Student: The target is FAD assembly factor SdhE from Litoreibacter: MKELGPEGELRETKIRRLKLRSMRRGIKEMDLILGGFATHGLESLSDGELALYDEMLSESDHDMYQWASGQTAAPERFAALIEKAVKGANIA

The starting nanobody, numbered sequentially like the target, is: QLQLVESGGGLVQAGGSMRLSCAASGTGTILLMGWHRQAPGKQRELVAKIVLRYPDYDDSVKGRFTISRDNTKNTVYLQMNSLKVEDTAVYYCAAYAIGDELDTYWGQGTQVTVSS

Predicted starting complex, target first:
């Protein structure tokens, strides 16, 4: 199920909302990747990257995991964010 | 449960090359595999890791070591080139995996000795 963020939202409010959405995923793998990244990584994103991240969180967790693991190709617009999320998740 | 078995260590002259292998067996989703090393009297330090499809390296080994992963065999490799005496250590394979709970698994370690 896709969820759209509010229009005109302040950056600080958007970051808090995205942290919560990143930490509540449908599979454990994506909890770890997105939740780990969101802990410290969202503040480094530009406003454009935050909007793109918001869009990406509406994709299915199964699809995002396949992109992150390389089982399928990520949509071009998300490829850089997937890499940032995996690298910034500090797994282990 | 995962079990990790390292192989490939031994004695090599400085400037030489060596390849370490670590095979994982058991159940669970492996998110990360990697190599740590511990020299005598020092703390264990990360050498290289591969998180899903993305490798990352300690600065001291960049350009000399290459980590790769064969997901069909659940095996990670460390190709070590241009070895230096200071690379002498016990090298440990590690995996971070989801089973019933998220956990870190370690191999038994393999000695790498680089002689001048």
């Amino acid at each position: 199920m896709k969820e759209l963020g509010p229009e005109g939202e302040l950056r600080e409010t958007k970051i808090r909302r995205l942290k919560l959405r990143s930490m509540r995923r449908g599979i454990k793998e994506m909890d770890l990747i997105l939740g780990g990244f969101a802990t410290h990584g969202l503040e480094s994103l530009s406003d454009g990257e935050l909007a793109l991240y918001d869009e990406m969180l509406s994709e299915s967790d199964h699809d995002m995991y396949q992109w992150a693991s390389g089982q399928t190709a990520a949509p071009e617009r998300f490829a850089a964010l997937i890499e940032k999320a995996v690298k910034g998740a500090n797994i282990a | 449960q995962l079990q990790l078995v390292e192989s490939g260590g031994g004695l090599v002259q400085a400037g030489g090359s060596m390849r370490l292998s670590c095979a994982a067996s058991g159940t669970g989703t492996i998110l990360l595999m990697g190599w740590h090393r511990q020299a005598p009297g020092k703390q264990r330090e990360l050498v290289a890791k591969i998180v899903l499809r993305y490798p990352d390296y300690d600065d001291s080994v960049k350009g000399r070591f290459t980590i790769s992963r064969d997901n069909t065999k659940n095996t990670v490799y460390l190709q070590m080139n241009s070895l230096k005496v200071e690379d002498t250590a016990v090298y440990y394979c590690a995996a971070y995996a989801i089973g019933d709970e998220l956990d870190t698994y370690w191999g038994q370690g393999t000695q790498v000795t680089v002689s001048s």

All structures and effects on binding here are a model's presumably reasonable predictions, not measurements.

Binder I98, in CDR3, touches target K28, E29 and L32. Is binding better after I98Y, or not?

Tutor: Not. It's predicted to be worse. No reliable binding pose emerges; perhaps the ring fits poorly against this helical stretch. The start remains the incumbent, our best design so far.

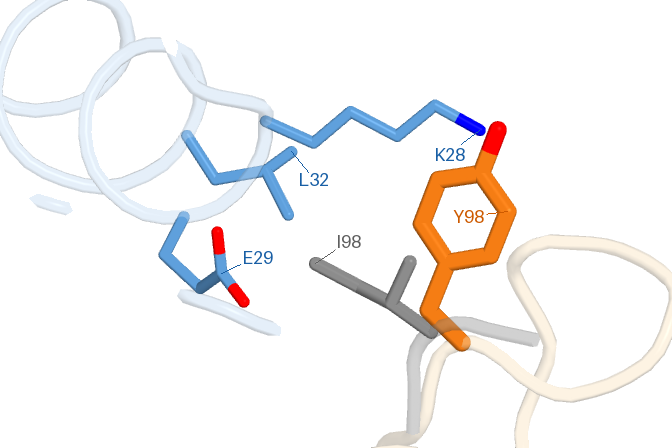
I98Y is overlaid on the incumbent's pose, with the old side chain gray, the new orange, and target K28, E29 and L32 blue. Each close-up shows one of several predicted models, with close polar atoms joined by dashes; the description keeps to bonds found in a majority of the models.

Student: Binder R53, in CDR2, meets target A68, S69 and G70. Is R53S with I98R better, worse, or the same as the incumbent?

Tutor: Far worse, by prediction, with no dependable placement. Arginine near target K28 may be unfavorable, but either mutation could be responsible.

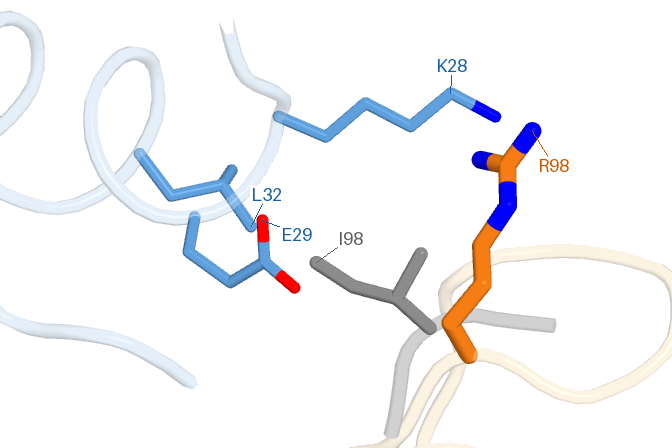
I98R is overlaid on the incumbent's pose beside target K28, E29 and L32.

Student: Binder I98 and L102 both touch target L32. Does I98M with L102I make a stronger binder?

Tutor: No, a much weaker one is predicted, and its pose is uncertain. Both replacements are hydrophobic, so shape probably matters at one or both positions.

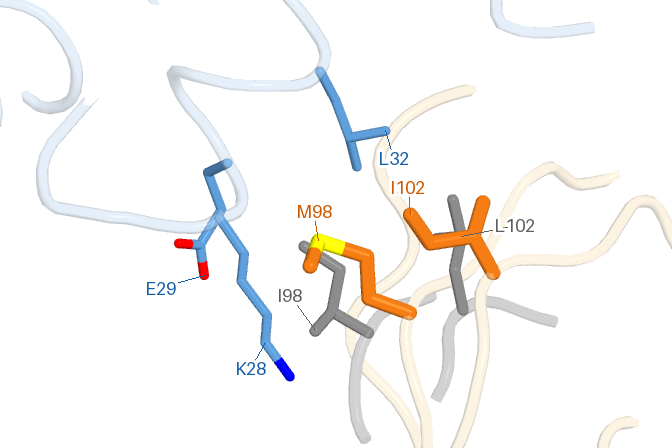
I98M and L102I appear with target K28, E29 and L32.

Student: Binder Y54, in CDR2, lies against target E83, V86 and K87. True or false: Y54L with I98V changes binding very little.

Tutor: False; predicted binding deteriorates sharply. The contacts can't be trusted, though two smaller side chains could leave gaps.

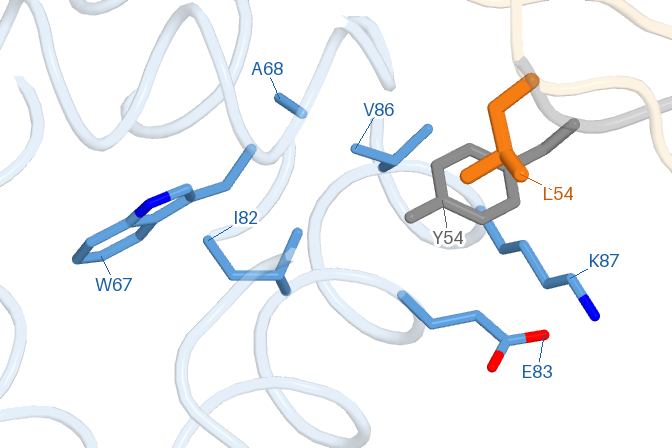
Y54L appears with target W67, A68, I82, E83, V86 and K87.

Student: Binder L31, in CDR1, touches target E29, L32 and I91. Is binding better after L31G with Y54N, or not?

Tutor: Not. It's computed to be far worse, without a convincing pose. Both mutations remove nonpolar surface, a plausible cause.

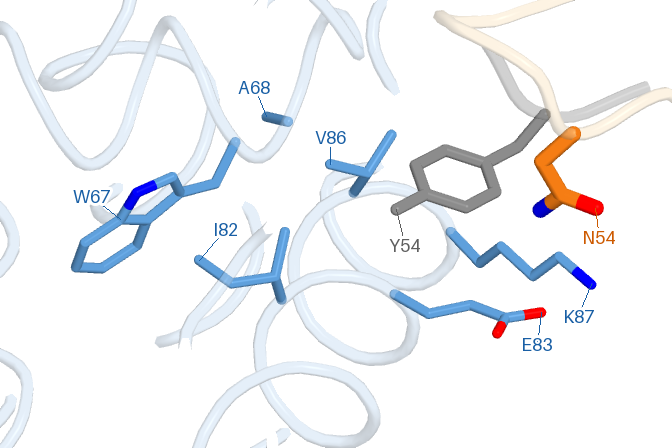
Y54N is overlaid on the incumbent's pose beside target W67, A68, I82, E83, V86 and K87.

Student: Binder L52, in CDR2, nestles among target I33, Y65, A68, S69 and V86. Is L52H better, worse, or the same?

Tutor: Far worse in the model, which can't place it reliably. A polar ring probably suits this largely hydrophobic pocket badly.

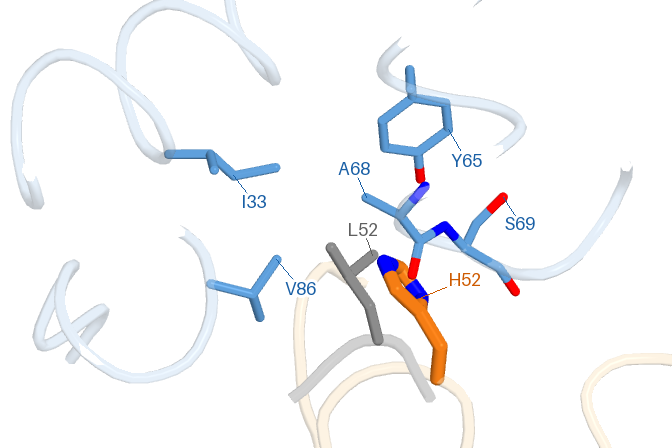
L52H is overlaid on the incumbent's pose among target I33, Y65, A68, S69 and V86.

Student: Binder R53 rests on target A68, S69 and G70, where a helix ends. Is the R53Q design a stronger binder?

Tutor: Yes, predicted stronger. Glutamine touches target A68 and S69 and hydrogen-bonds to the backbone of W67 and A68. Helix ends often expose carbonyls, which likely suit its amide. R53Q joins the incumbent.

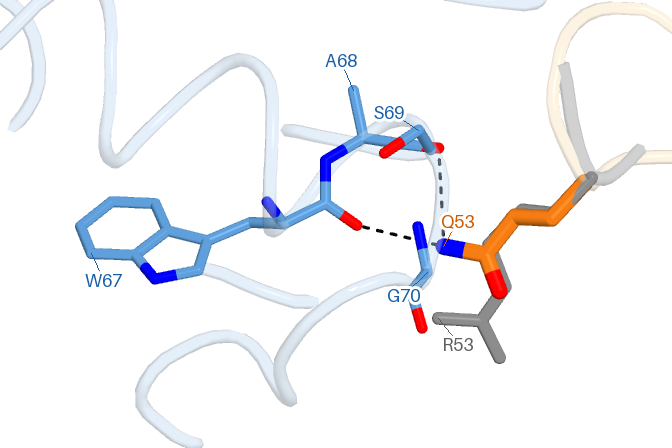
R53Q appears with target W67, A68, S69 and G70.

Student: Back to binder L52, in the pocket around target I33 and Y65. True or false: L52I changes binding very little.

Tutor: False; modelled binding deteriorates greatly, and the pose becomes uncertain. Isoleucine is the same size but branches nearer the backbone, suggesting that the pocket selects for shape.

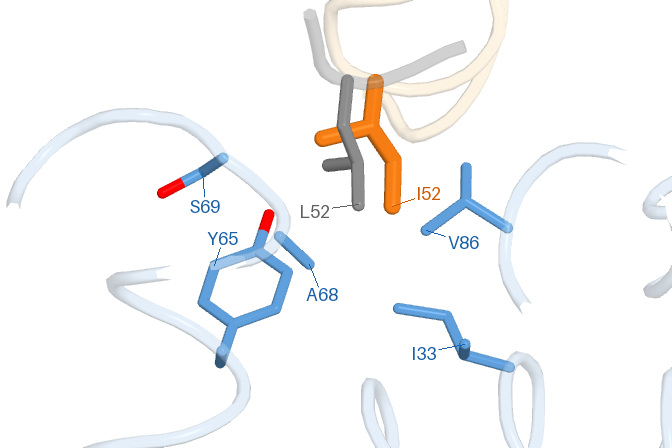
L52I appears with target I33, Y65, A68, S69 and V86.

Student: Binder Y54 meets target E83, V86 and K87, while binder T104, in CDR3, makes no consistent contact. Is binding better after Y54F with T104E, or not?

Tutor: Better, yes, in the prediction, and both carry forward. F54 keeps those neighbors and adds target A68 and I82, although binder Y96 loses target I91. Dropping the hydroxyl may let the ring settle deeper. Binder E104 has no lasting contact, but its contribution can't be excluded.

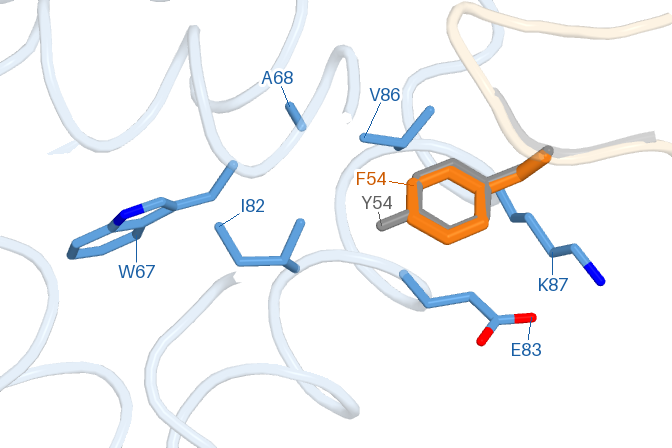
Y54F appears with target W67, A68, I82, E83, V86 and K87.

Student: Binder L52 and F54 now share target A68 and V86. Is L52Y with F54T better, worse, or the same as the incumbent?

Tutor: Predicted far worse, with no trustworthy pose. Tyrosine may crowd the pocket, while threonine may lose the ring's packing.

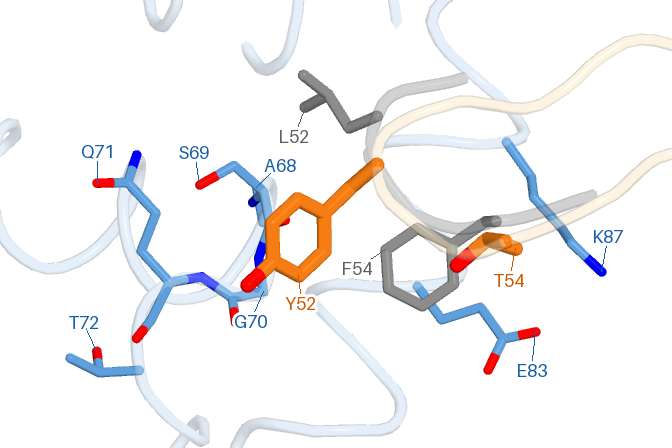
L52Y and F54T are overlaid on the incumbent's pose beside target A68, S69, G70, Q71, T72, E83 and K87.

Student: Binder L31 now touches target E29 and I91, and binder V51 touches target V86. Does L31F with V51L make a stronger binder?

Tutor: No, it's expected to be much weaker. F31 adds target L32 and I33, and L51 adds target I91. However, binder L52 loses target V86, and binder L102 loses target L32. The extra bulk may displace existing packing.

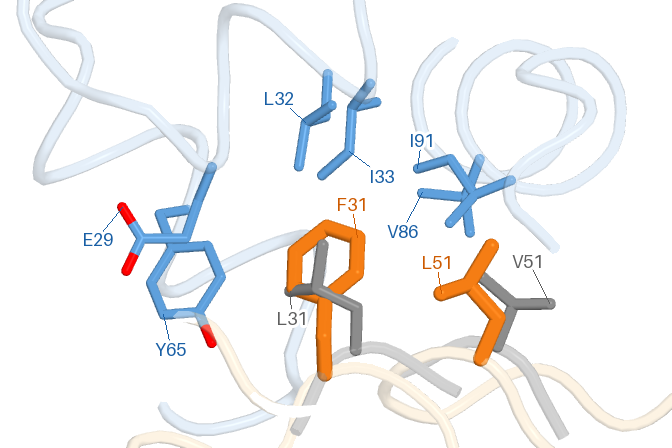
L31F and V51L appear with target E29, L32, I33, Y65, V86 and I91.

Student: Binder T29, in CDR1, touches target E29. True or false: T29D changes binding very little.

Tutor: False; predicted binding deteriorates. Aspartate sits near target E29, so repulsion is likely. Binder G99 gains a backbone hydrogen bond to target K28, but binder L102 loses target L32.

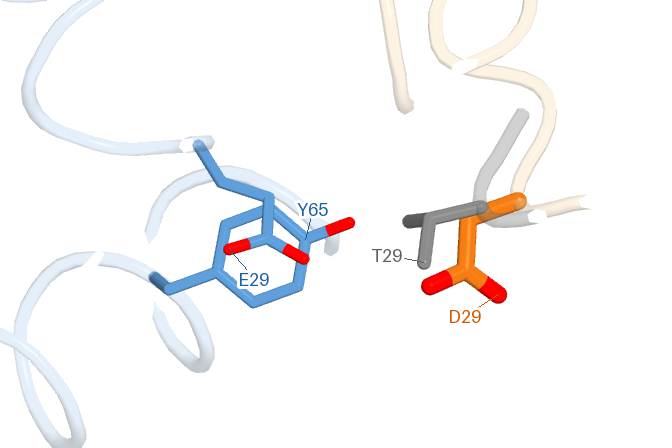
T29D appears with target E29 and Y65.

Student: Binder D100, in CDR3, hydrogen-bonds through its backbone to target K28. Is binding better after D100E, or not?

Tutor: Not better; essentially unchanged in the model. The bond persists and the charge is the same, which probably explains it. The incumbent keeps D100.

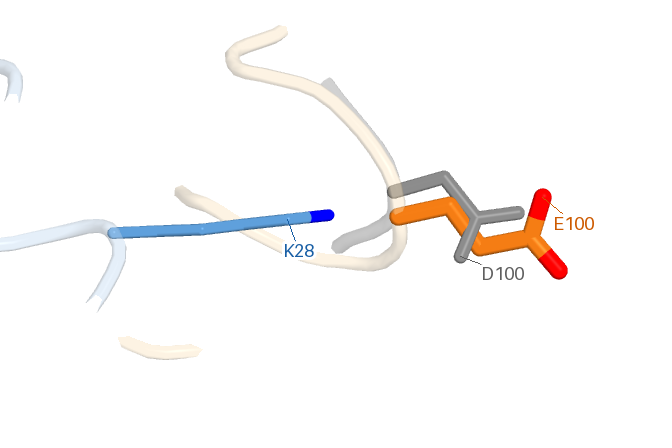
D100E appears with target K28.

Student: Binder T29 and L31 both touch target E29, and L31 also meets target I91. Is T29K with L31W better, worse, or the same?

Tutor: Worse, as computed. K29 forms a salt bridge with target E29, and W31 contacts target L32, I33 and I91. Yet binder L52, I98 and L102 lose target S69, E29 and L32, respectively. Tryptophan's bulk may outweigh the charge pairing, though neither mutation is isolated.

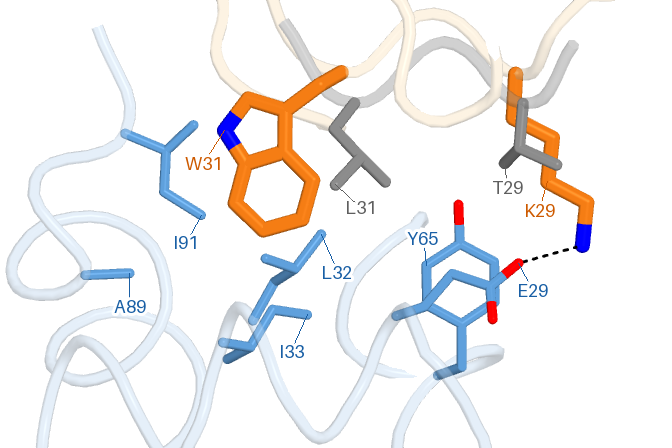
L31W and T29K appear with target E29, L32, I33, Y65, A89 and I91.

Student: At those same positions beside target E29, does T29E with L31F make a stronger binder?

Tutor: No, weaker by prediction. The new glutamate lies near target E29, and F31 adds target I33. Binder G99 gains a backbone hydrogen bond to target K28, while binder L52 and L102 lose target V86 and L32, respectively. Repulsion and crowding may both contribute.

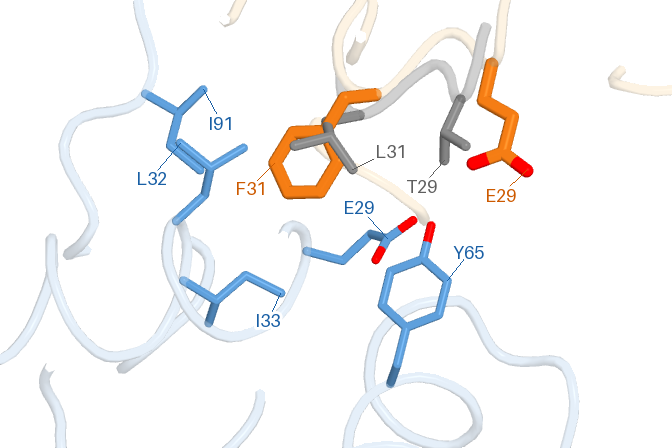
L31F and T29E appear with target E29, L32, I33, Y65 and I91.

Student: Binder Y96, in CDR3, touches target A92, and binder D100 bonds to target K28. True or false: Y96D with D100E changes binding very little.

Tutor: False; computed binding deteriorates. D100E alone is neutral, which points to Y96D. Both contacts survive, so they don't explain the drop.

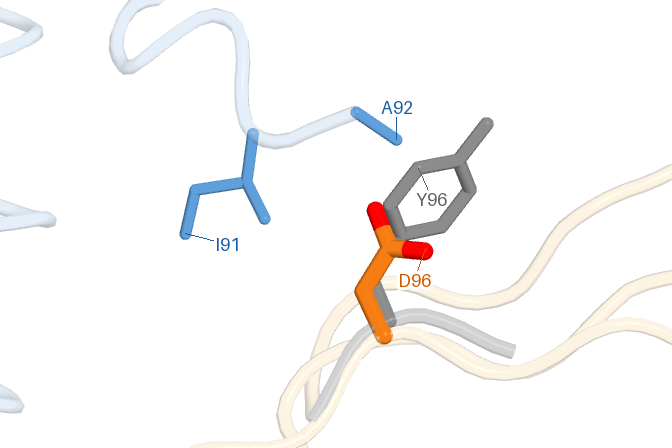
Y96D appears with target I91 and A92.

Student: Starting from those same contacts, is binding better after Y96E with D100E, or not?

Tutor: Not. It's predicted to be far worse, again with both contacts kept. An acid may be a poor substitute for a ring beside nonpolar target A92, but why glutamate fares worse than aspartate is unclear.

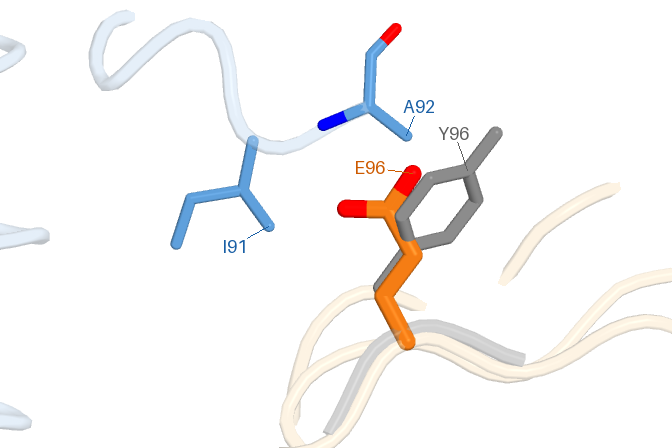
Y96E appears with target I91 and A92.

Student: Which design comes out best overall?

Tutor: The one carrying R53Q, Y54F and T104E. It is predicted to bind far better than the start, with moderate confidence in its interface: QLQLVESGGGLVQAGGSMRLSCAASGTGTILLMGWHRQAPGKQRELVAKIVLQFPDYDDSVKGRFTISRDNTKNTVYLQMNSLKVEDTAVYYCAAYAIGDELDEYWGQGTQVTVSS

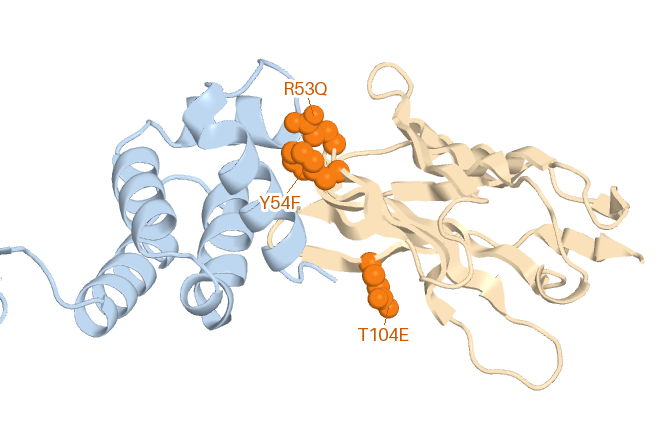
The final complex shows the target pale blue, the binder pale orange, and the side chains changed by R53Q, Y54F and T104E as orange spheres.

Student: What does this target want from a binder?

Tutor: The predictions favor a closely fitted hydrophobic center in CDR2: leucine at 52 among target I33, Y65 and V86, and phenylalanine at 54 reaching target A68 and I82. Between them, glutamine at 53 hydrogen-bonds to the target's backbone.

Around that center, they favor keeping binder L31 and V51 modest in size, I98 and L102 against target L32, and Y96 beside target A92. Binder position 100 bonds through its backbone and accepts either acid.

They argue against acids at binder positions 29 and 96, polar or differently branched residues at 52, and tyrosine at 98. Less certainly, since those mutations come in pairs, they also disfavor shrinking 54 or adding bulk at 31 and 51, where new contacts come with the loss of existing ones.